Engineer: The target is an acyl-CoA thioesterase from Alphaproteobacteria: MTALATSFETAFLHTQAVEEDDIDFMGHVNNLVYLRWAGEMAERHWQAVASDDLQAAGLWVVLRHEIDYLRELKRGEEVELRTWVDPVKGVRCPRHVDIRKAGADKPSARVLTTWTFIDAETHRPKRLPPEMKALFGM

The starting design is an 86-residue minibinder: LNWKPEVLDALRDEDGEKFVIEDIIQNKDVTLFIVENEDGKQLEVPYEELSNFKLLKKFEDFDPKLDKDEEIMNAYVLVLREKLKQ

Here is the predicted structure of the unmutated complex.
Amino acid sequence: MTALATSFETAFLHTQAVEEDDIDFMGHVNNLVYLRWAGEMAERHWQAVASDDLQAAGLWVVLRHEIDYLRELKRGEEVELRTWVDPVKGVRCPRHVDIRKAGADKPSARVLTTWTFIDAETHRPKRLPPEMKALFGM
Amino acid sequence: LNWKPEVLDALRDEDGEKFVIEDIIQNKDVTLFIVENEDGKQLEVPYEELSNFKLLKKFEDFDPKLDKDEEIMNAYVLVLREKLKQ
Repeated sequence: MTALATSFETAFLHTQAVEEDDIDFMGHVNNLVYLRWAGEMAERHWQAVASDDLQAAGLWVVLRHEIDYLRELKRGEEVELRTWVDPVKGVRCPRHVDIRKAGADKPSARVLTTWTFIDAETHRPKRLPPEMKALFGM
Repeated sequence: LNWKPEVLDALRDEDGEKFVIEDIIQNKDVTLFIVENEDGKQLEVPYEELSNFKLLKKFEDFDPKLDKDEEIMNAYVLVLREKLKQ
């Protein structure tokens, strides 16, 4: 049974190193990289939990990003990335990504992204199918 | 306004023309709404002029089984396709 990612404590976790391409000439992670990592976490989680039929049926579209830049990340640091989802608000699907140095008790960045699901062929917005709601604990 | 405008909320102007909010551009002095109709016509609407529009539907309340307005649906699709490219 796949664990539901509905809180920081149950989040879908990924760890990775800060790479040279992630940093600016000052040796800190570029602010735009945090958003790229957040999008990659959403994709990883979706691909890990969605059936082939669901992945073929629809596409996720970002409506809005909200991000707090709290602490810098530096060259060579290990990063813990956690993602989880809030309950769906109609067709608006909020996703959190917490980004922090491995082992830290405070985040370097917090990302909240509002997603909506659209039909892959018509691009019309669609309500989440029951299978999807069950995957996210909605 | 007594409601919070959000991306893809559906509106009607004084002439009855239907739009959806494509984008909200905000700084400390100005809030500007980019709205789009089913034909791709875009308007820039300052916050103080948004009261001249009537809210038709919050996007979170959208239900394809109930909401059959094709003008709004066509506008959704145009906006969503544009955002998908980003």

How does it sit?

Analyst: Every structure here comes from a model, and every effect on binding is predicted by scoring those structures, not measured. Binder F59 lies against target L63, V91, R92, T116 and P125, and binder E60 forms a salt bridge with target R92. The binder's second helix runs along the target's H123 to P125 loop and reaches its strand residues V61 and I118.

Engineer: What do P64E and L80I do together?

Analyst: This variant far outperforms the start in silico and becomes the parent. Binder loop position 64 still touches target R127. In the second helix, I80 keeps target I118 and P125 but lets go of V61. Binder V7 gains target L63 and R64, binder I24 gains a backbone hydrogen bond to R64, and binder L84 loses target L59. The broader strand contact may explain the gain, but neither change can be credited alone.

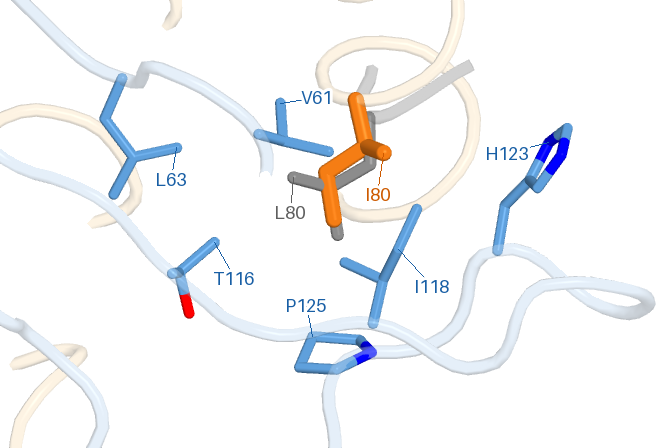
Binder L80I, with the old side chain gray and the new one orange, among target V61, I118 and P125 in blue. Throughout, dashed lines are the polar contacts of just the one model drawn; the text goes by what most predictions agree on, which may be fewer bonds.

Engineer: And K83L, in the same helix?

Analyst: It is far inferior by the score. The parent's K83 rests against target L63 and hydrogen-bonds to its backbone. Leucine's side chain cannot make that bond, which may be why the variant has no reliable placement.

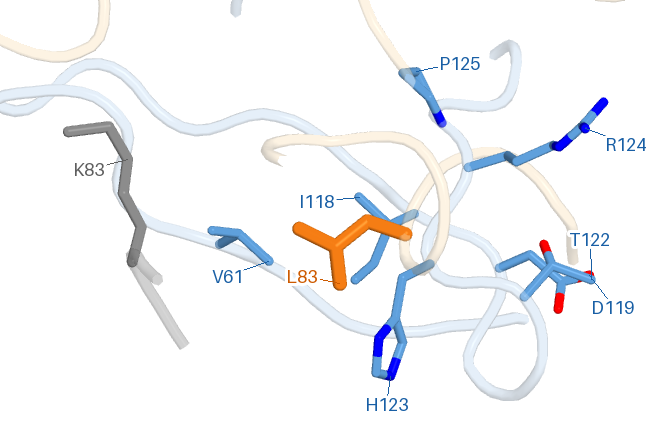
Binder K83L, laid onto the parent's pose, near target V61, I118 and H123.

Engineer: How about E64D with L84E?

Analyst: The pair underperforms badly in silico. In the parent, E64 touches target R127, and L84 on the second helix covers target V61 and H123. The variant's position is uncertain. A charge beside that valine is plausibly costly, though the shorter aspartate could also contribute.

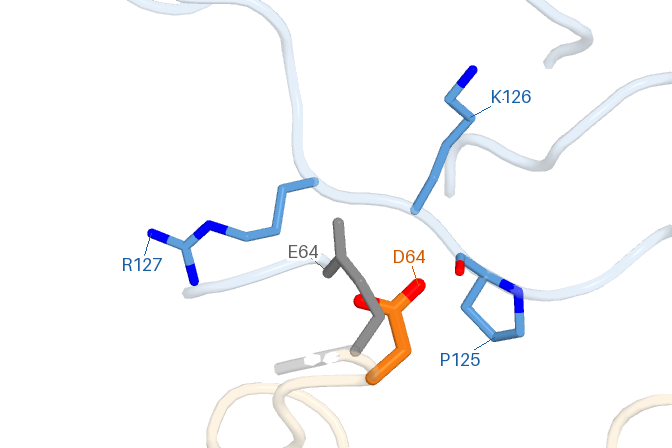
Binder E64D, overlaid on the parent's pose, beside target P125, K126 and R127.

Engineer: What comes of L78F?

Analyst: It is superior by the score and is carried forward. Neither residue at this second-helix position touches the target consistently. Elsewhere, binder E60 gains a backbone-to-backbone hydrogen bond with target V91, and binder F62 a backbone hydrogen bond to target R127. Binder I24 and F62 stop packing against target R64 and V91, respectively, and binder D63 loses its salt bridge to R127. The larger ring may act indirectly, shifting how the binder's loop sits.

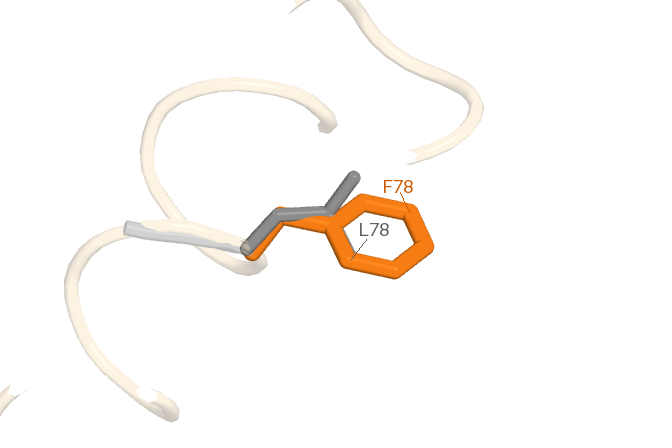
Binder L78F, with no target residue close enough to draw.

Engineer: What does K83W do?

Analyst: It underperforms the parent in silico by a wide margin. Lysine's hydrogen bond and packing at target L63 disappear, and the tryptophan lies against target R124 and P125 in a different pose. As with leucine, hydrophobic bulk seems a poor substitute for a flexible chain ending in an amine.

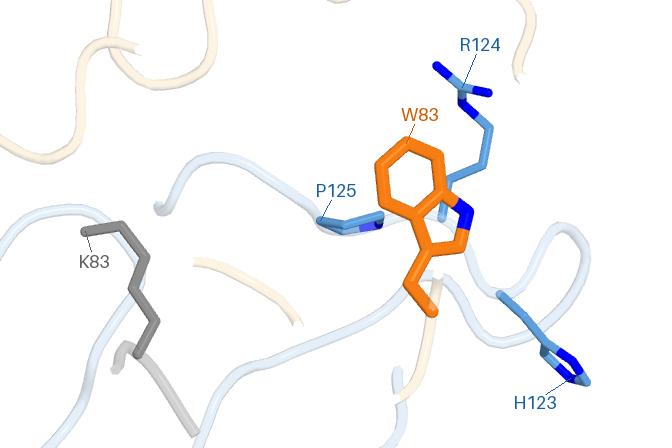
Binder K83W near target H123, R124 and P125, with the old binder laid onto the new pose.

Engineer: And V7W?

Analyst: By the score, that is far inferior. Binder V7, in a loop, touches target L63 and makes a backbone hydrogen bond to target R92. With tryptophan, no dependable pose emerges, perhaps because the ring is too large for that space.

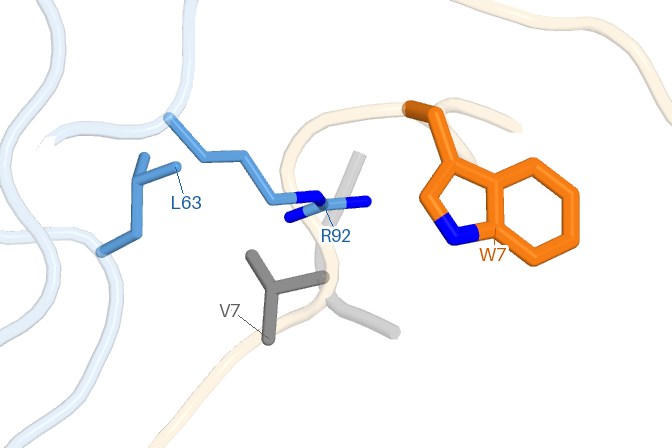
Binder V7W, placed on the parent's pose, beside target L63 and R92.

Engineer: How does V77H fare?

Analyst: It underperforms heavily in silico. Binder V77, on the second helix, nestles against target H123 and R124. Histidine is larger and more polar and may fit poorly there, but the variant's placement is too uncertain to say.

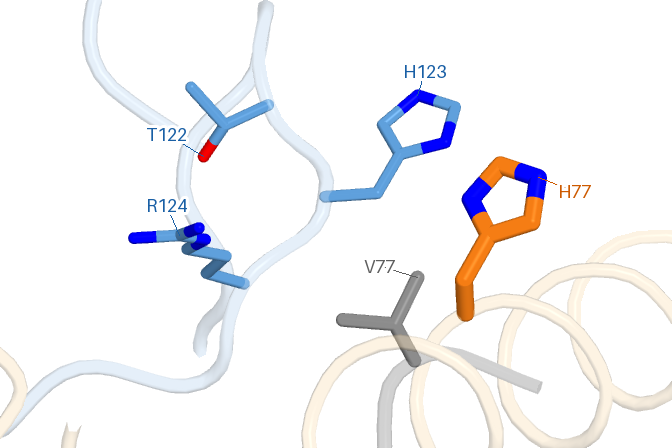
Binder V77H beside target T122, H123 and R124.

Engineer: What about E60D plus L84A?

Analyst: That variant is inferior by the score. Binder D60 keeps the salt bridge to target R92 but loses the packing against it, along with backbone hydrogen bonds to target V91 and R127. Binder A84 only grazes target V61, where leucine covered both V61 and H123. Both shorter side chains appear to lack reach, and their effects cannot be separated.

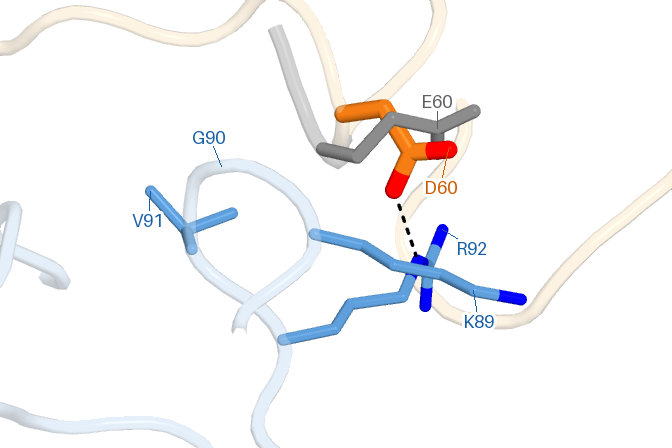
Binder E60D beside the target loop from K89 to R92.

Engineer: And E60K on its own?

Analyst: In silico it underperforms sharply. Glutamate's salt bridge and backbone bonds give way to glancing contact with target K89 to R92 and R127. Binder E6, V7 and D9 each lose a contact with target R92 too, although binder F62 gains target V91. Repulsion between lysine and R92 is a likely cause.

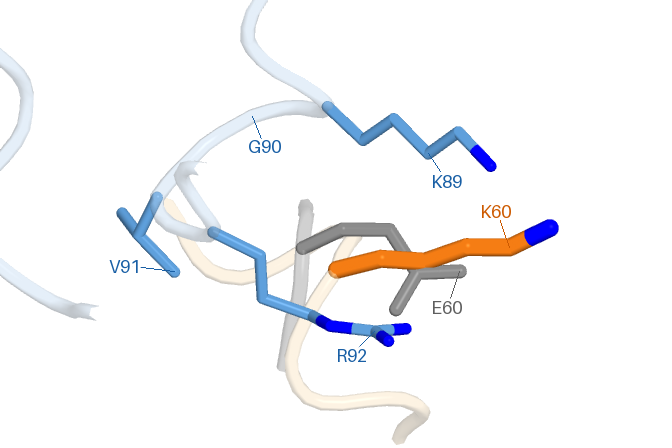
Binder E60K near target K89, G90, V91 and R92.

Engineer: What happens with F59M and Y76F?

Analyst: Together they are far inferior by the score. Binder M59 retains only target V91 from phenylalanine's broad patch, adding a backbone bond there, while binder E60 loses its hold on target V91 and R92. On the helix, F76 adds target I118 and R124 to P125, and binder M73 and I80 gain contacts too. The loop's losses probably outweigh those gains, though neither change is tested alone.

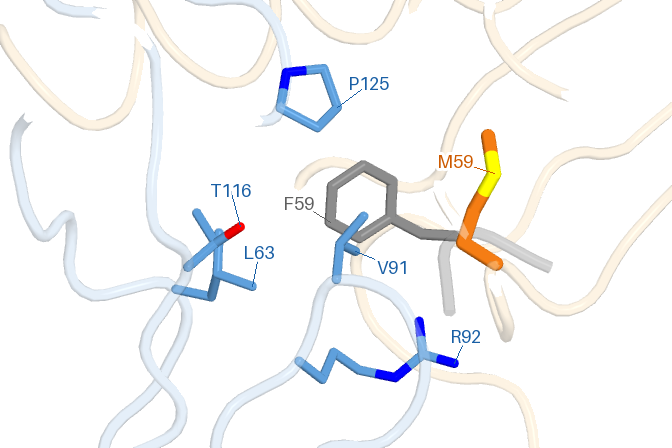
Binder F59M among target L63, V91, R92, T116 and P125.

Engineer: How does E60W compare with the parent?

Analyst: It greatly underperforms in silico. Tryptophan still lies against target R92, but the salt bridge and backbone bonds are gone. Binder D9 also loses its bridge to R92, and binder V7 and I24 lose contacts at target L63 and R64. Packing alone apparently cannot replace the acid.

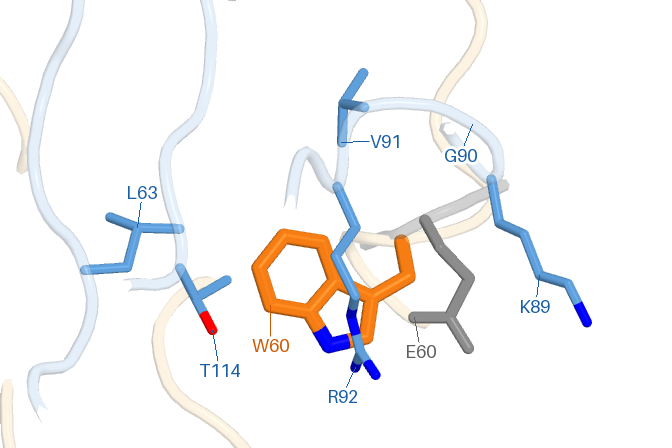
Binder E60W near target L63, V91 and R92.

Engineer: And E6T with L8V?

Analyst: The score rates this pair far inferior. In the binder's loop, T6 offers target R92 a hydrogen bond in place of glutamate's salt bridge and packing. On its first strand, V8 still touches target L63. Binder E60 loses its backbone bond to target V91 and its packing on R92. A looser grip on that arginine may be responsible, but the smaller valine could matter too.

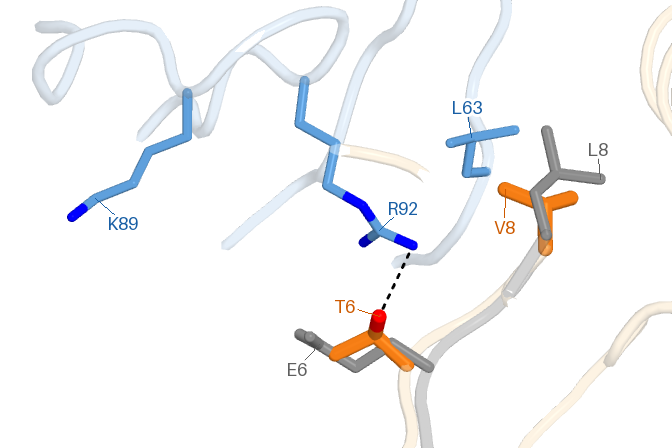
Binder E6T and L8V with target L63, K89 and R92.

Engineer: What of E6D with Q26L?

Analyst: They underperform severely in silico. The parent's E6 pairs with target R92, and its Q26, on the second strand, hydrogen-bonds to target R64. Aspartate shortens the acid and leucine removes a polar group, and either might explain why the variant finds no settled position.

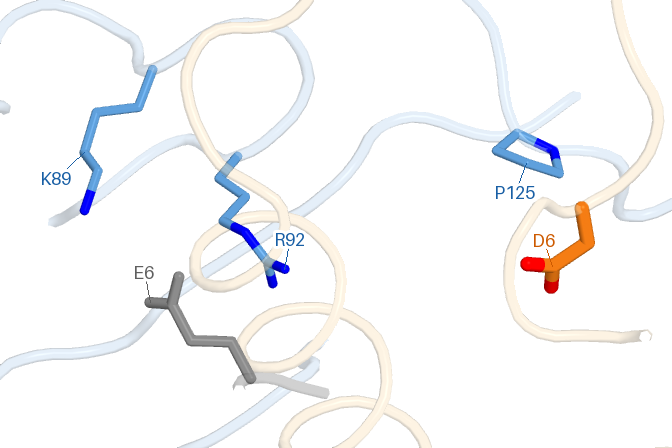
Binder E6D, set onto the parent's pose, with target K89, R92 and P125.

Engineer: What does E36K do?

Analyst: It outperforms the parent in silico and takes its place. Position 36 is on the binder's third strand, where neither glutamate nor lysine makes lasting contact with the target. The contacts do not explain this gain.

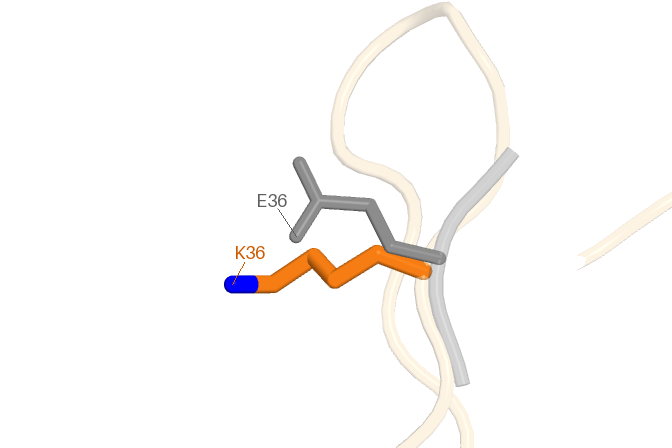
Binder E36K, with no target residue near enough to show.

Engineer: And F62R with E70L?

Analyst: That combination is far inferior by the score. The parent's loop residue F62 rests on target P125 and makes a backbone hydrogen bond to target R127, while its helix residue E70 pairs with target R124. The variant cannot be placed reliably. Adding a positive charge and removing a negative one probably both suit this basic loop poorly.

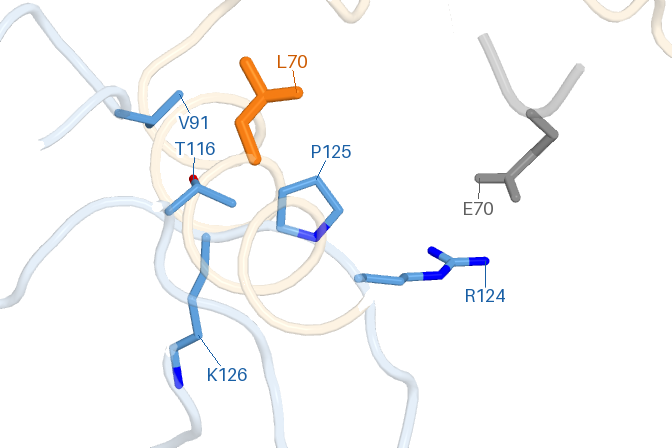
Binder E70L, laid onto the parent's pose, near target R124, P125 and K126.

Engineer: How about D9I?

Analyst: It underperforms by a large margin in silico. Binder D9, on the first strand, forms a salt bridge with target R92. Isoleucine cannot, which may account for the lack of a trustworthy pose.

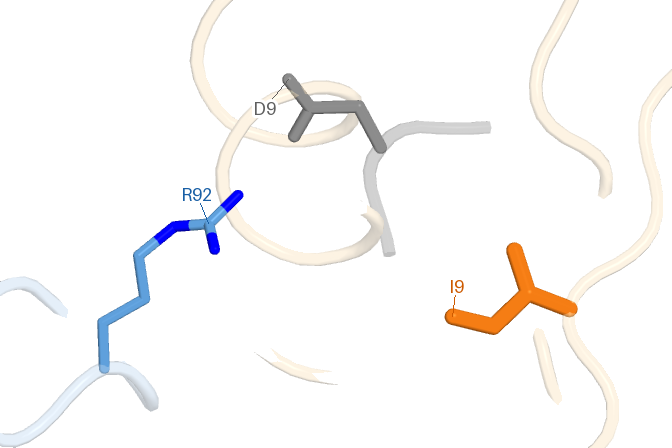
Binder D9I, overlaid on the parent's pose, beside target R92.

Engineer: Which design is best overall?

Analyst: The one carrying E36K, P64E, L78F and L80I, which is far superior to the start by the score and has a confidently predicted interface: LNWKPEVLDALRDEDGEKFVIEDIIQNKDVTLFIVKNEDGKQLEVPYEELSNFKLLKKFEDFDEKLDKDEEIMNAYVFVIREKLKQ

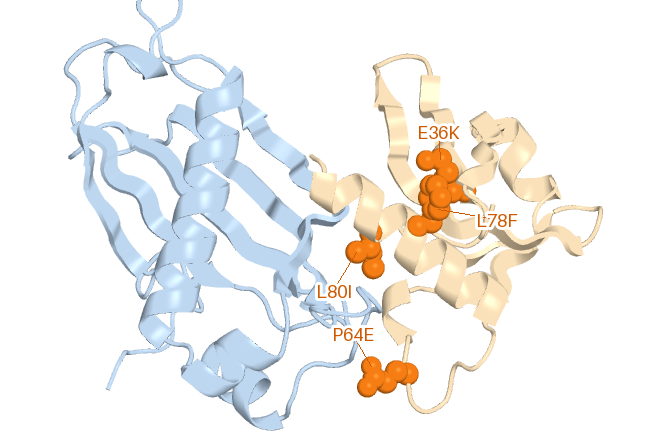
The final complex, with the target pale blue, the binder pale orange and the side chains that differ from the start as orange spheres.

Engineer: So what does this target want from a binder?

Analyst: The predictions favor acids around target R92: binder E60 and D9, and probably E6. They also favor binder K83 reaching the backbone of target L63, and compact valines at binder positions 7 and 77.

Paired changes suggest, less firmly, keeping binder F59 and F62 as aromatic contacts near target P125, binder I80 and L84 as aliphatic cover around target V61 and I118, and binder E70 opposite target R124. Binder F78 and K36 are favored without steady target contact, so positions outside the interface matter too.

The predictions argue against a positive charge at binder position 60, bulkier replacements for those valines, and trading salt bridges or hydrogen bonds for hydrophobic side chains.